Client: A lone lysine stands out in this site, on a loop beside a largely hydrophobic stretch of strands. The target is an outer membrane beta-barrel protein from Alphaproteobacteria, possibly just one domain of it: MFSALLLALPATPVLAGEATGGPRAELRGGVAWSEDHTDPVAGVAAGYDFDLGDHTFLGAEISGEKILAEDTFVELALTARLGTAVSKKGSVFANGGYTFTHHGDGPHVGLGYEHHLGHGGTYISAEYRHVFVDHHETNAITIGIGTFF

The starting design is an 80-residue minibinder: ESPFMRRAKSIVNLIASIVPDPEDVAVIGGMFFLVMMAGEAAKDKEKGLDGDEEAKKRRERFAKDFGEFMYDYLKKALAN

Backbone model:
């Protein structure tokens, strides 16, 4: 007796947080710190997510962040992110990319959680990011609010 | 109650006043608390207390107290 393939039951993926796909924009704020300094940080990002199926997504992002202290400049970052839905409203992601600062440039890595709010593409997120710039390594924890459109 | 915890609870109460879903309140409140804890740890480090056991226990107490507060919030919000 062949068990019928119950592959249609994995359609419960509809209950997981669906990757909206497409363009997104986000405002960020939080705290950034290095070996010697801790300062608030704020930034903006724009990106595009590709729905890979199976509740996963692959995205690209460009962002600008500024540490809110004297004598700092906007840092630019290019980021790829890979994530998956873990609940009806929430997804986790890992990201990596490259950050350009006034002190030099270097790779960055991060982890985050994105929580969708209600009906549209509006979400709130939290991200930890570490930037590897020689002698100027930084960490940040940020809260973002954004929308897919 | 410490000013830190009073501020954290006030933020959650503000969120609860405008966000209808208790799950969303807990998530957003938790995100804000995470940022506040990072800031608190940074302040301790600037005071030379990053290895101090008393400062560490104080921060751990904050996390415990916030967890109890959020648990009570969710329990009440979901009980009808």
């Amino acid at each position: 007796m062949f068990s019928a393939l119950l592959l249609a039951l994995p359609a419960t993926p509809v209950l997981a947080g669906e990757a909206t796909g497409g363009p997104r924009a986000e405002l960020r704020g939080g705290v950034a710190w290095s070996e010697d300094h801790t300062d608030p940080v704020a930034g903006v990002a724009a990106g595009y997510d590709f729905d890979l199926g199976d509740h996963t997504f692959l995205g690209a992002e460009i962002s600008g962040e500024k540490i809110l202290a004297e004598d700092t400049f906007v840092e630019l970052a290019l980021t790829a992110r890979l994530g998956t839905a873990v609940s009806k409203k929430g997804s986790v992601f890992a990201n990596g990319g490259y950050t350009f600062t006034h002190h030099g440039d270097g790779p960055h890595v991060g982890l985050g959680y994105e929580h969708h709010l209600g009906h549209g593409g509006t979400y709130i997120s939290a991200e930890y990011r570490h930037v590897f710039v020689d002698h100027h390594e930084t960490n940040a924890i940020t809260i973002g609010i954004g929308t897919f459109f | 109650e410490s000013p830190f915890m009073r501020r954290a609870k006030s933020i959650v109460n503000l969120i609860a006043s405008i966000v209808p879903d208790p799950e969303d309140v807990a998530v957003i409140g938790g995100m804000f608390f995470l940022v506040m804890m990072a800031g608190e740890a940074a302040k301790d480090k600037e005071k030379g207390l990053d290895g101090d056991e008393e400062a560490k226990k104080r921060r751990e107490r904050f996390a415990k107290d916030f967890g109890e507060f959020m648990y009570d919030y969710l329990k009440k919000a979901l009980a009808n």

Consultant: That lysine is the target's K89, and it forms salt bridges with the binder's D21 and D24. The binder's second helix lies along the neighbouring strands. All structures and binding changes here are a computational model's predictions, not observations.

Client: The first trial is I28D. The binder's I28, in the second helix, rests against the target's I124. What happens?

Consultant: Predicted affinity is much lower, and the variant has no reliable placement on the target. Aspartate probably pays heavily to shed water beside an isoleucine that cannot compensate its charge.

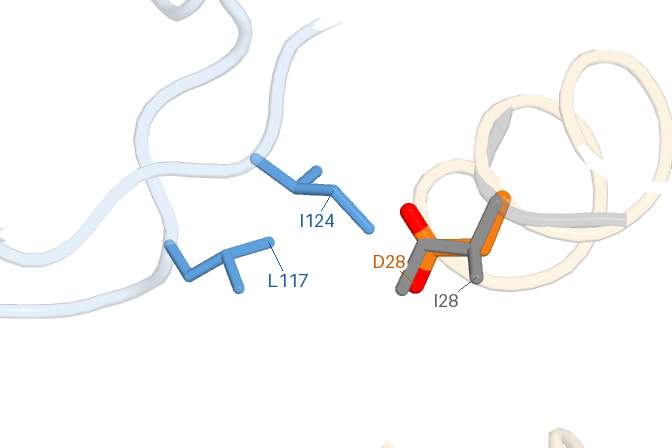
I28D, laid onto the earlier design's pose, near the target's L117 and I124, with the old side chain gray, the new one orange and target residues blue. Each close-up shows one of several predicted models, with close polar atoms joined by dashes; the text follows the consensus of the predictions, so the two can differ.

Client: What about E23N? E23 is early in the same helix and has no lasting contact with the target.

Consultant: The modelled interaction gets weaker and the pose becomes uncertain. Contacts don't explain this, though asparagine generally suits helices less well than glutamate.

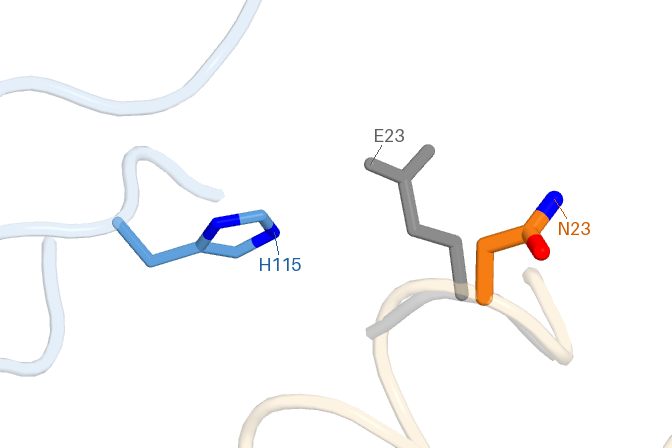
E23N, shown with the target's H115.

Client: M31S changes a mid-helix methionine that nestles among the target's Y113, I124, S125, A126 and I143.

Consultant: Predicted affinity falls sharply, with no dependable pose. Serine is presumably too short and polar to cover the patch that methionine spans.

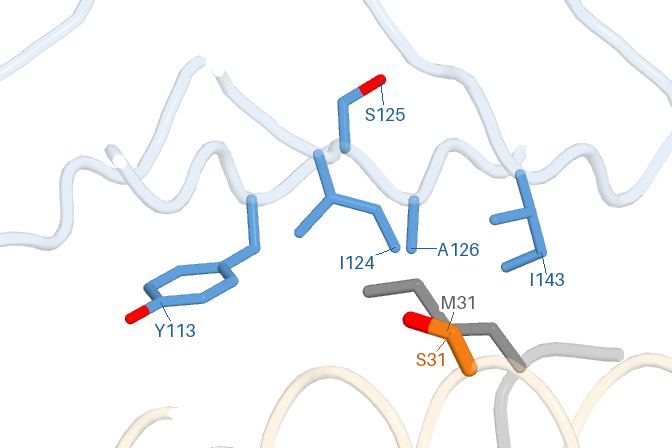
M31S with the target's Y113, I124, S125, A126 and I143.

Client: Next come D24S, F32L, A42E and E46K together. On the target, D24 pairs with K89, hydrogen-bonds to H115 and touches L117. F32 meets I143, A42 meets T38, and E46 grazes T38.

Consultant: The modelled interaction is far weaker, and the binder's position is unresolved. Serine cannot keep the salt bridge, which may matter, but the blame can't be divided among these mutations.

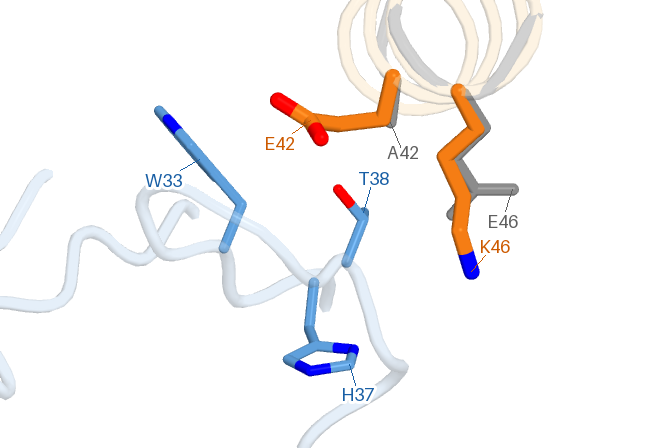
E46K and A42E, laid onto the earlier design's pose, with the target's W33, H37 and T38.

Client: And L34F? That leucine, also in the second helix, makes no consistent target contact.

Consultant: Predicted affinity is lower, even though F34 now reaches the target's I141. The ring may fit awkwardly there. An added hydrophobic contact does not guarantee a better design.

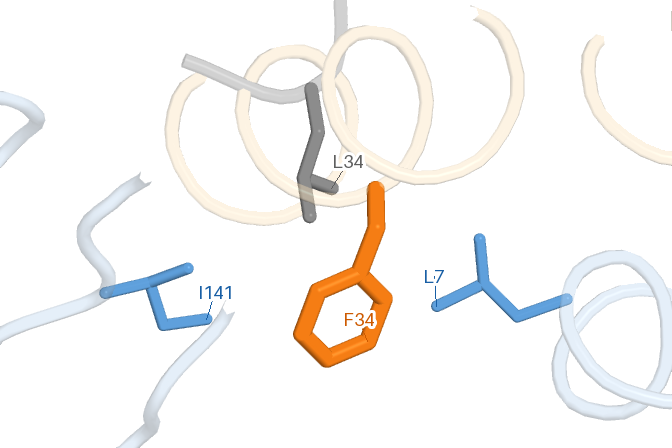
L34F with the target's L7 and I141.

Client: M31W puts tryptophan in place of the methionine covering the target's patch from Y113 to I143. How does it fare?

Consultant: The modelled interaction gets much weaker, and no trustworthy pose emerges. Since serine also loses, the position seems to need a particular fit, with tryptophan probably too bulky and rigid.

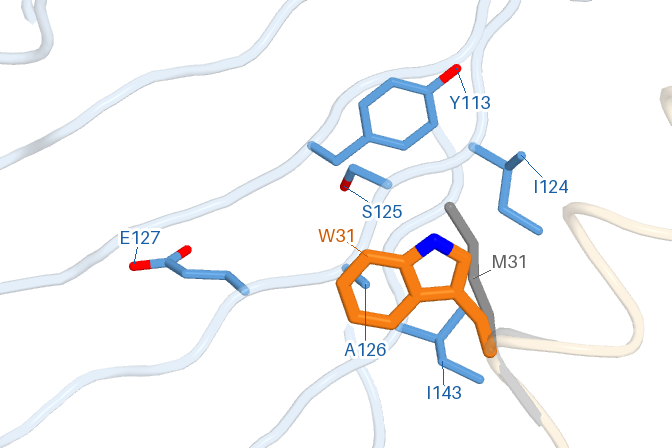
M31W, laid onto the earlier design's pose, with the target's Y113, I124, S125, A126, E127 and I143.

Client: Now take V27T, F32L, L34V and G39A as a set. V27 lies against the target's H115 and F32 against its I143, while L34 and G39 have no regular partner.

Consultant: Predicted affinity goes down. T27 keeps H115, but L32 only brushes I143. V34 reaches the target's I141, A39 reaches its V31, and the backbone of A42 gains a hydrogen bond to T38. Looser packing at 32, or the poorer helix formers threonine and valine, might outweigh those gains, but no mutation is isolated.

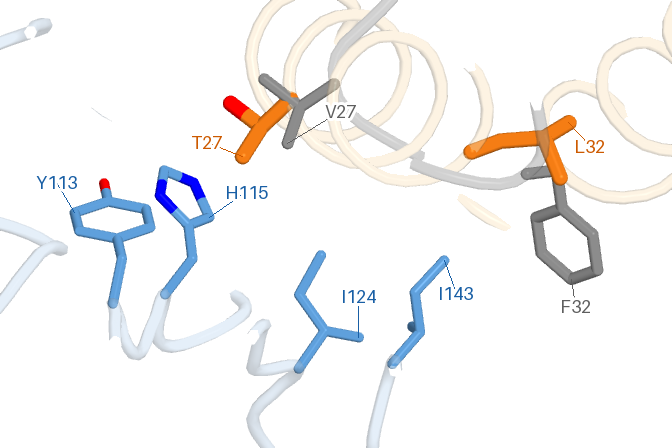
V27T and F32L with the target's Y113, H115, I124 and I143.

Client: What does F32Q do alone, replacing the ring that sits on the target's I143?

Consultant: It weakens the modelled interaction. Q32 hardly reaches I143, and its polar amide is likely a poorer partner for isoleucine than a broad nonpolar ring.

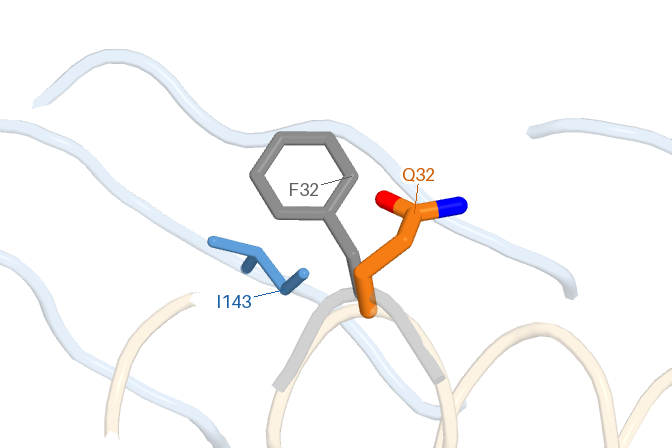
F32Q with the target's I143.

Client: A38M lengthens a second-helix alanine that lightly touches the target's V31 and I141.

Consultant: Predicted affinity is lower and the binding geometry is in doubt. Methionine suits those neighbours chemically, so a shortage of room is the likelier problem.

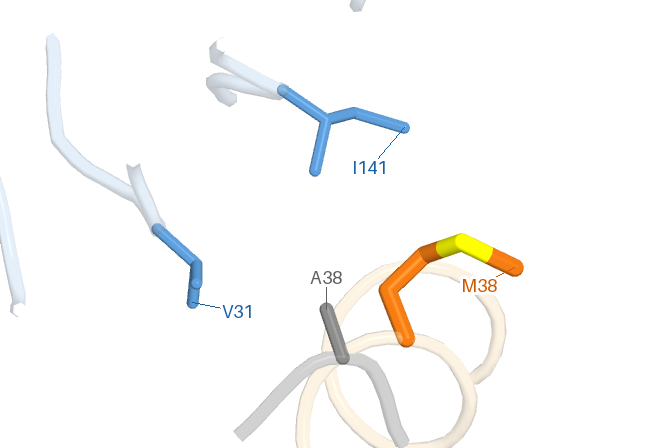
A38M with the target's V31 and I141.

Client: Farther along the helix, E46 just skims the target's T38. What comes of E46F?

Consultant: A large drop in predicted affinity, without a settled pose. So faint a contact hardly explains that, though a phenyl ring may be ill suited to the polar surroundings of the target's D36 and T38.

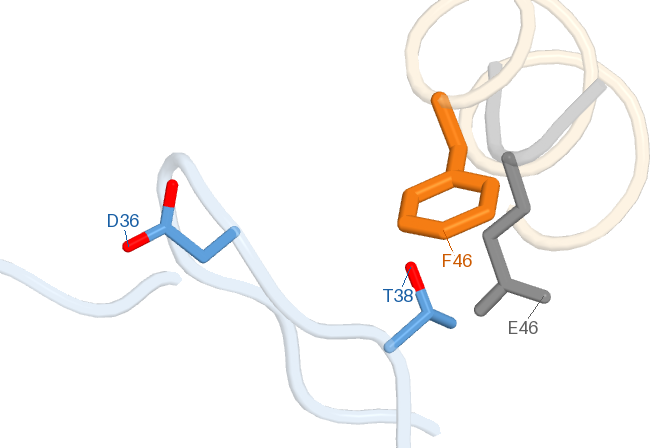
E46F with the target's D36 and T38.

Client: Then there is V35H. The binder's V35 sits over the target's G30 and I143.

Consultant: The modelled interaction becomes far weaker, and the binder can't be placed with confidence. Glycine has no side chain, so the helix can come close there. Histidine is probably too large and polar for that space.

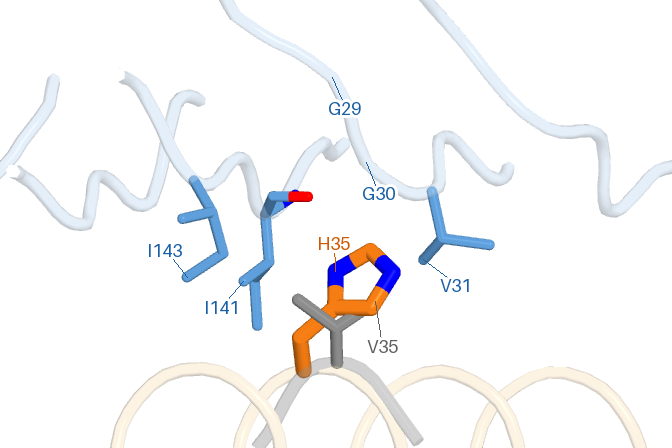
V35H with the target's G29, G30, V31, I141 and I143.

Client: M31F tries phenylalanine where methionine meets the target's Y113, I124, S125, A126 and I143.

Consultant: Predicted affinity is much lower, and the pose is unreliable. With a small polar residue and both aromatics losing, I infer that methionine's slim, flexible chain follows this surface in a way that hydrophobic bulk alone cannot.

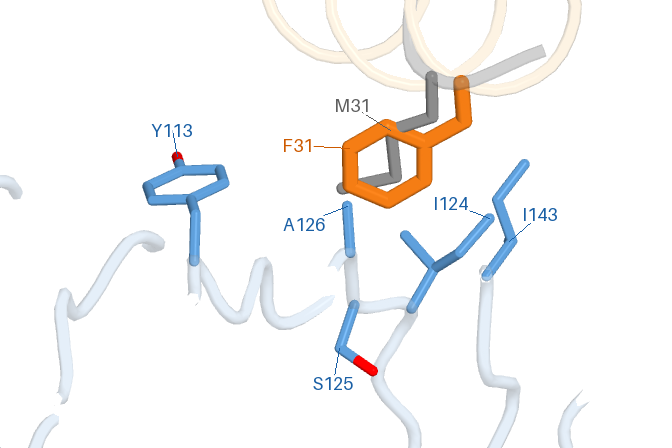
M31F with the target's Y113, I124, S125, A126 and I143.

Client: What about the reverse swap next door, F32M, at the contact with the target's I143?

Consultant: The modelled interaction gets weaker, leaving the placement uncertain. Methionine is still nonpolar, so together with the glutamine result this suggests that the ring's shape matters.

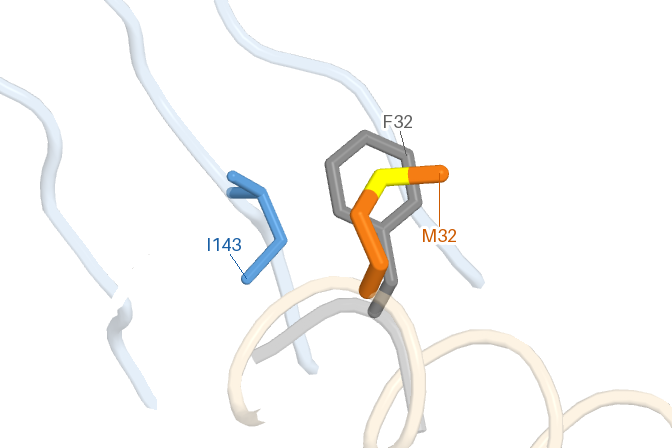
F32M with the target's I143.

Client: D24F replaces the aspartate that bridges to the target's K89, hydrogen-bonds to H115 and leans on L117.

Consultant: Predicted affinity drops steeply, and no convincing pose is found. Phenylalanine might suit L117, but it can form neither the salt bridge nor the hydrogen bond. Those polar links probably help hold this end of the helix in place.

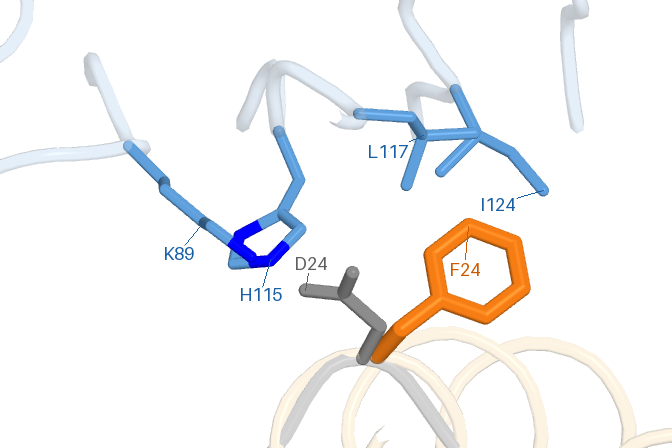
D24F, laid onto the earlier design's pose, with the target's K89, H115, L117 and I124.

Client: How does A42Q turn out? The binder's A42 is tucked against the target's T38.

Consultant: Predicted affinity is lower, with a doubtful pose. A longer side chain may crowd a spot where a methyl group fits. The starting sequence remains the best design so far.

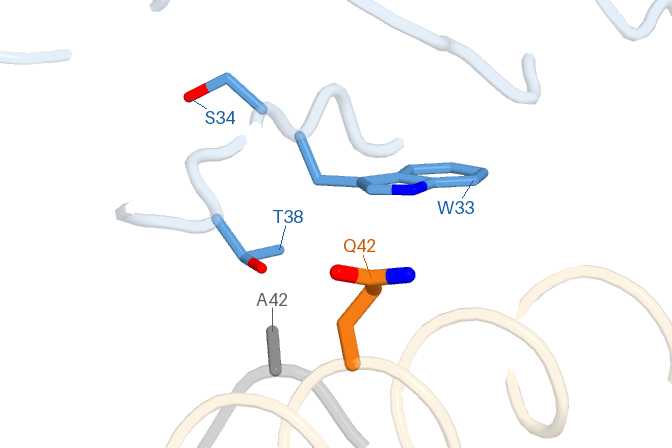
A42Q with the target's W33, S34 and T38.

Client: G39D alters a glycine within the second helix that has no steady partner on the target.

Consultant: The modelled interaction gets stronger, so G39D is carried forward. D39 lies against the target's V31. Valine offers nothing to a charge, so the gain may come from contact through aspartate's nonpolar carbon, or from replacing a flexible glycine in a helix. Alanine also reached V31 in a losing combination, but its own effect is unknown.

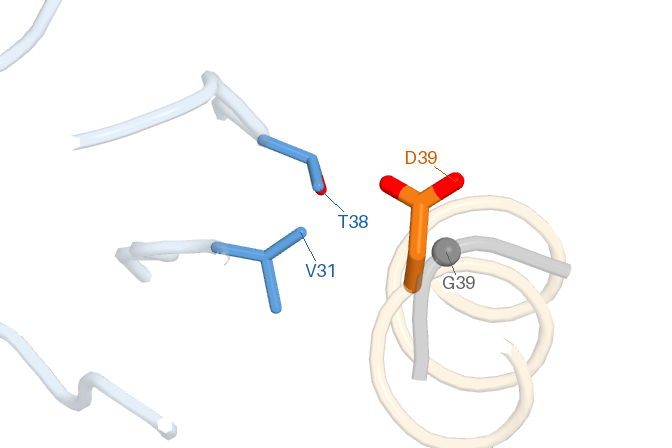
G39D with the target's V31 and T38.

Client: On that background comes G67R, in the third helix, where the glycine makes no sustained contact with the target.

Consultant: Predicted affinity is higher, and the best design so far now carries G39D and G67R. R67 has no sustained target contact either, so the interface doesn't explain it. Arginine favors helices more than glycine does and may steady the fold.

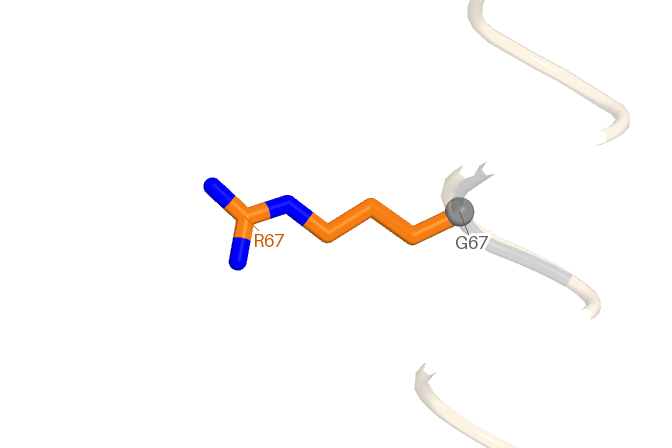
G67R, with the old binder laid onto the new pose and no target residue near enough to draw.

Client: Suppose we add E1D, L14K, P20D and F62H. E1 and P20 are in loops, L14 is in the first helix and F62 in the third. None engages the target consistently.

Consultant: The modelled interaction strengthens, and all four are kept. The new residues form no steady target contacts either. The set makes the binder more polar, which might affect its fold or electrostatics, but the cause is unclear and no single mutation earns the credit.

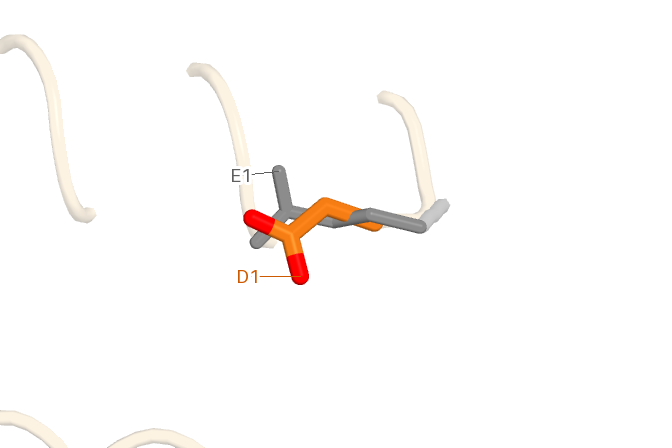
E1D, with no target residue near enough to draw.

Client: Which design is best overall?

Consultant: The one combining E1D, L14K, P20D, G39D, F62H and G67R: DSPFMRRAKSIVNKIASIVDDPEDVAVIGGMFFLVMMADEAAKDKEKGLDGDEEAKKRRERHAKDFREFMYDYLKKALAN

Its predicted affinity is far higher than the start's, and its modelled interface is confident. The original contacts persist, and the later part of the second helix engages more fully. L34 meets the target's I141, V35 adds V31 and I141, A38 meets W33 and I141, A42 adds W33, and K43 touches T38. E46 lies against D36, H37 and T38, hydrogen-bonding to T38, including its backbone. None of these binder residues was itself changed.

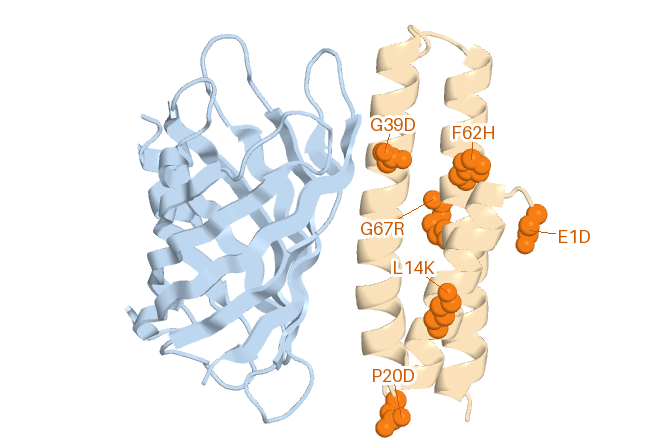
The whole final complex, with the target pale blue, the binder pale orange and side chains that differ from the start as orange spheres.

Client: So what does this target want from a binder?

Consultant: The predictions favor a helix with polar anchors at both ends and closely fitted nonpolar residues between. At one end, keep the binder's acidic D21 and D24 by the target's K89, with D24 also bonding to H115. At the other, keep E46 by the target's T38.

In between, they favor V27 on the target's H115, I28 on I124, flexible M31 across the Y113 to I143 patch, aromatic F32 on I143, L34 by I141 and compact V35 over G30. Binder positions 38 and 42 do better with alanine than with the longer residues tried, and 39 prefers aspartate to glycine. Changes away from the interface can also raise predicted affinity, though not every one does.

They argue against a charge at 28, serine or aromatics at 31, losing the ring at 32, extra bulk at 34, 35, 38 or 42, and phenylalanine in place of either D24 or E46.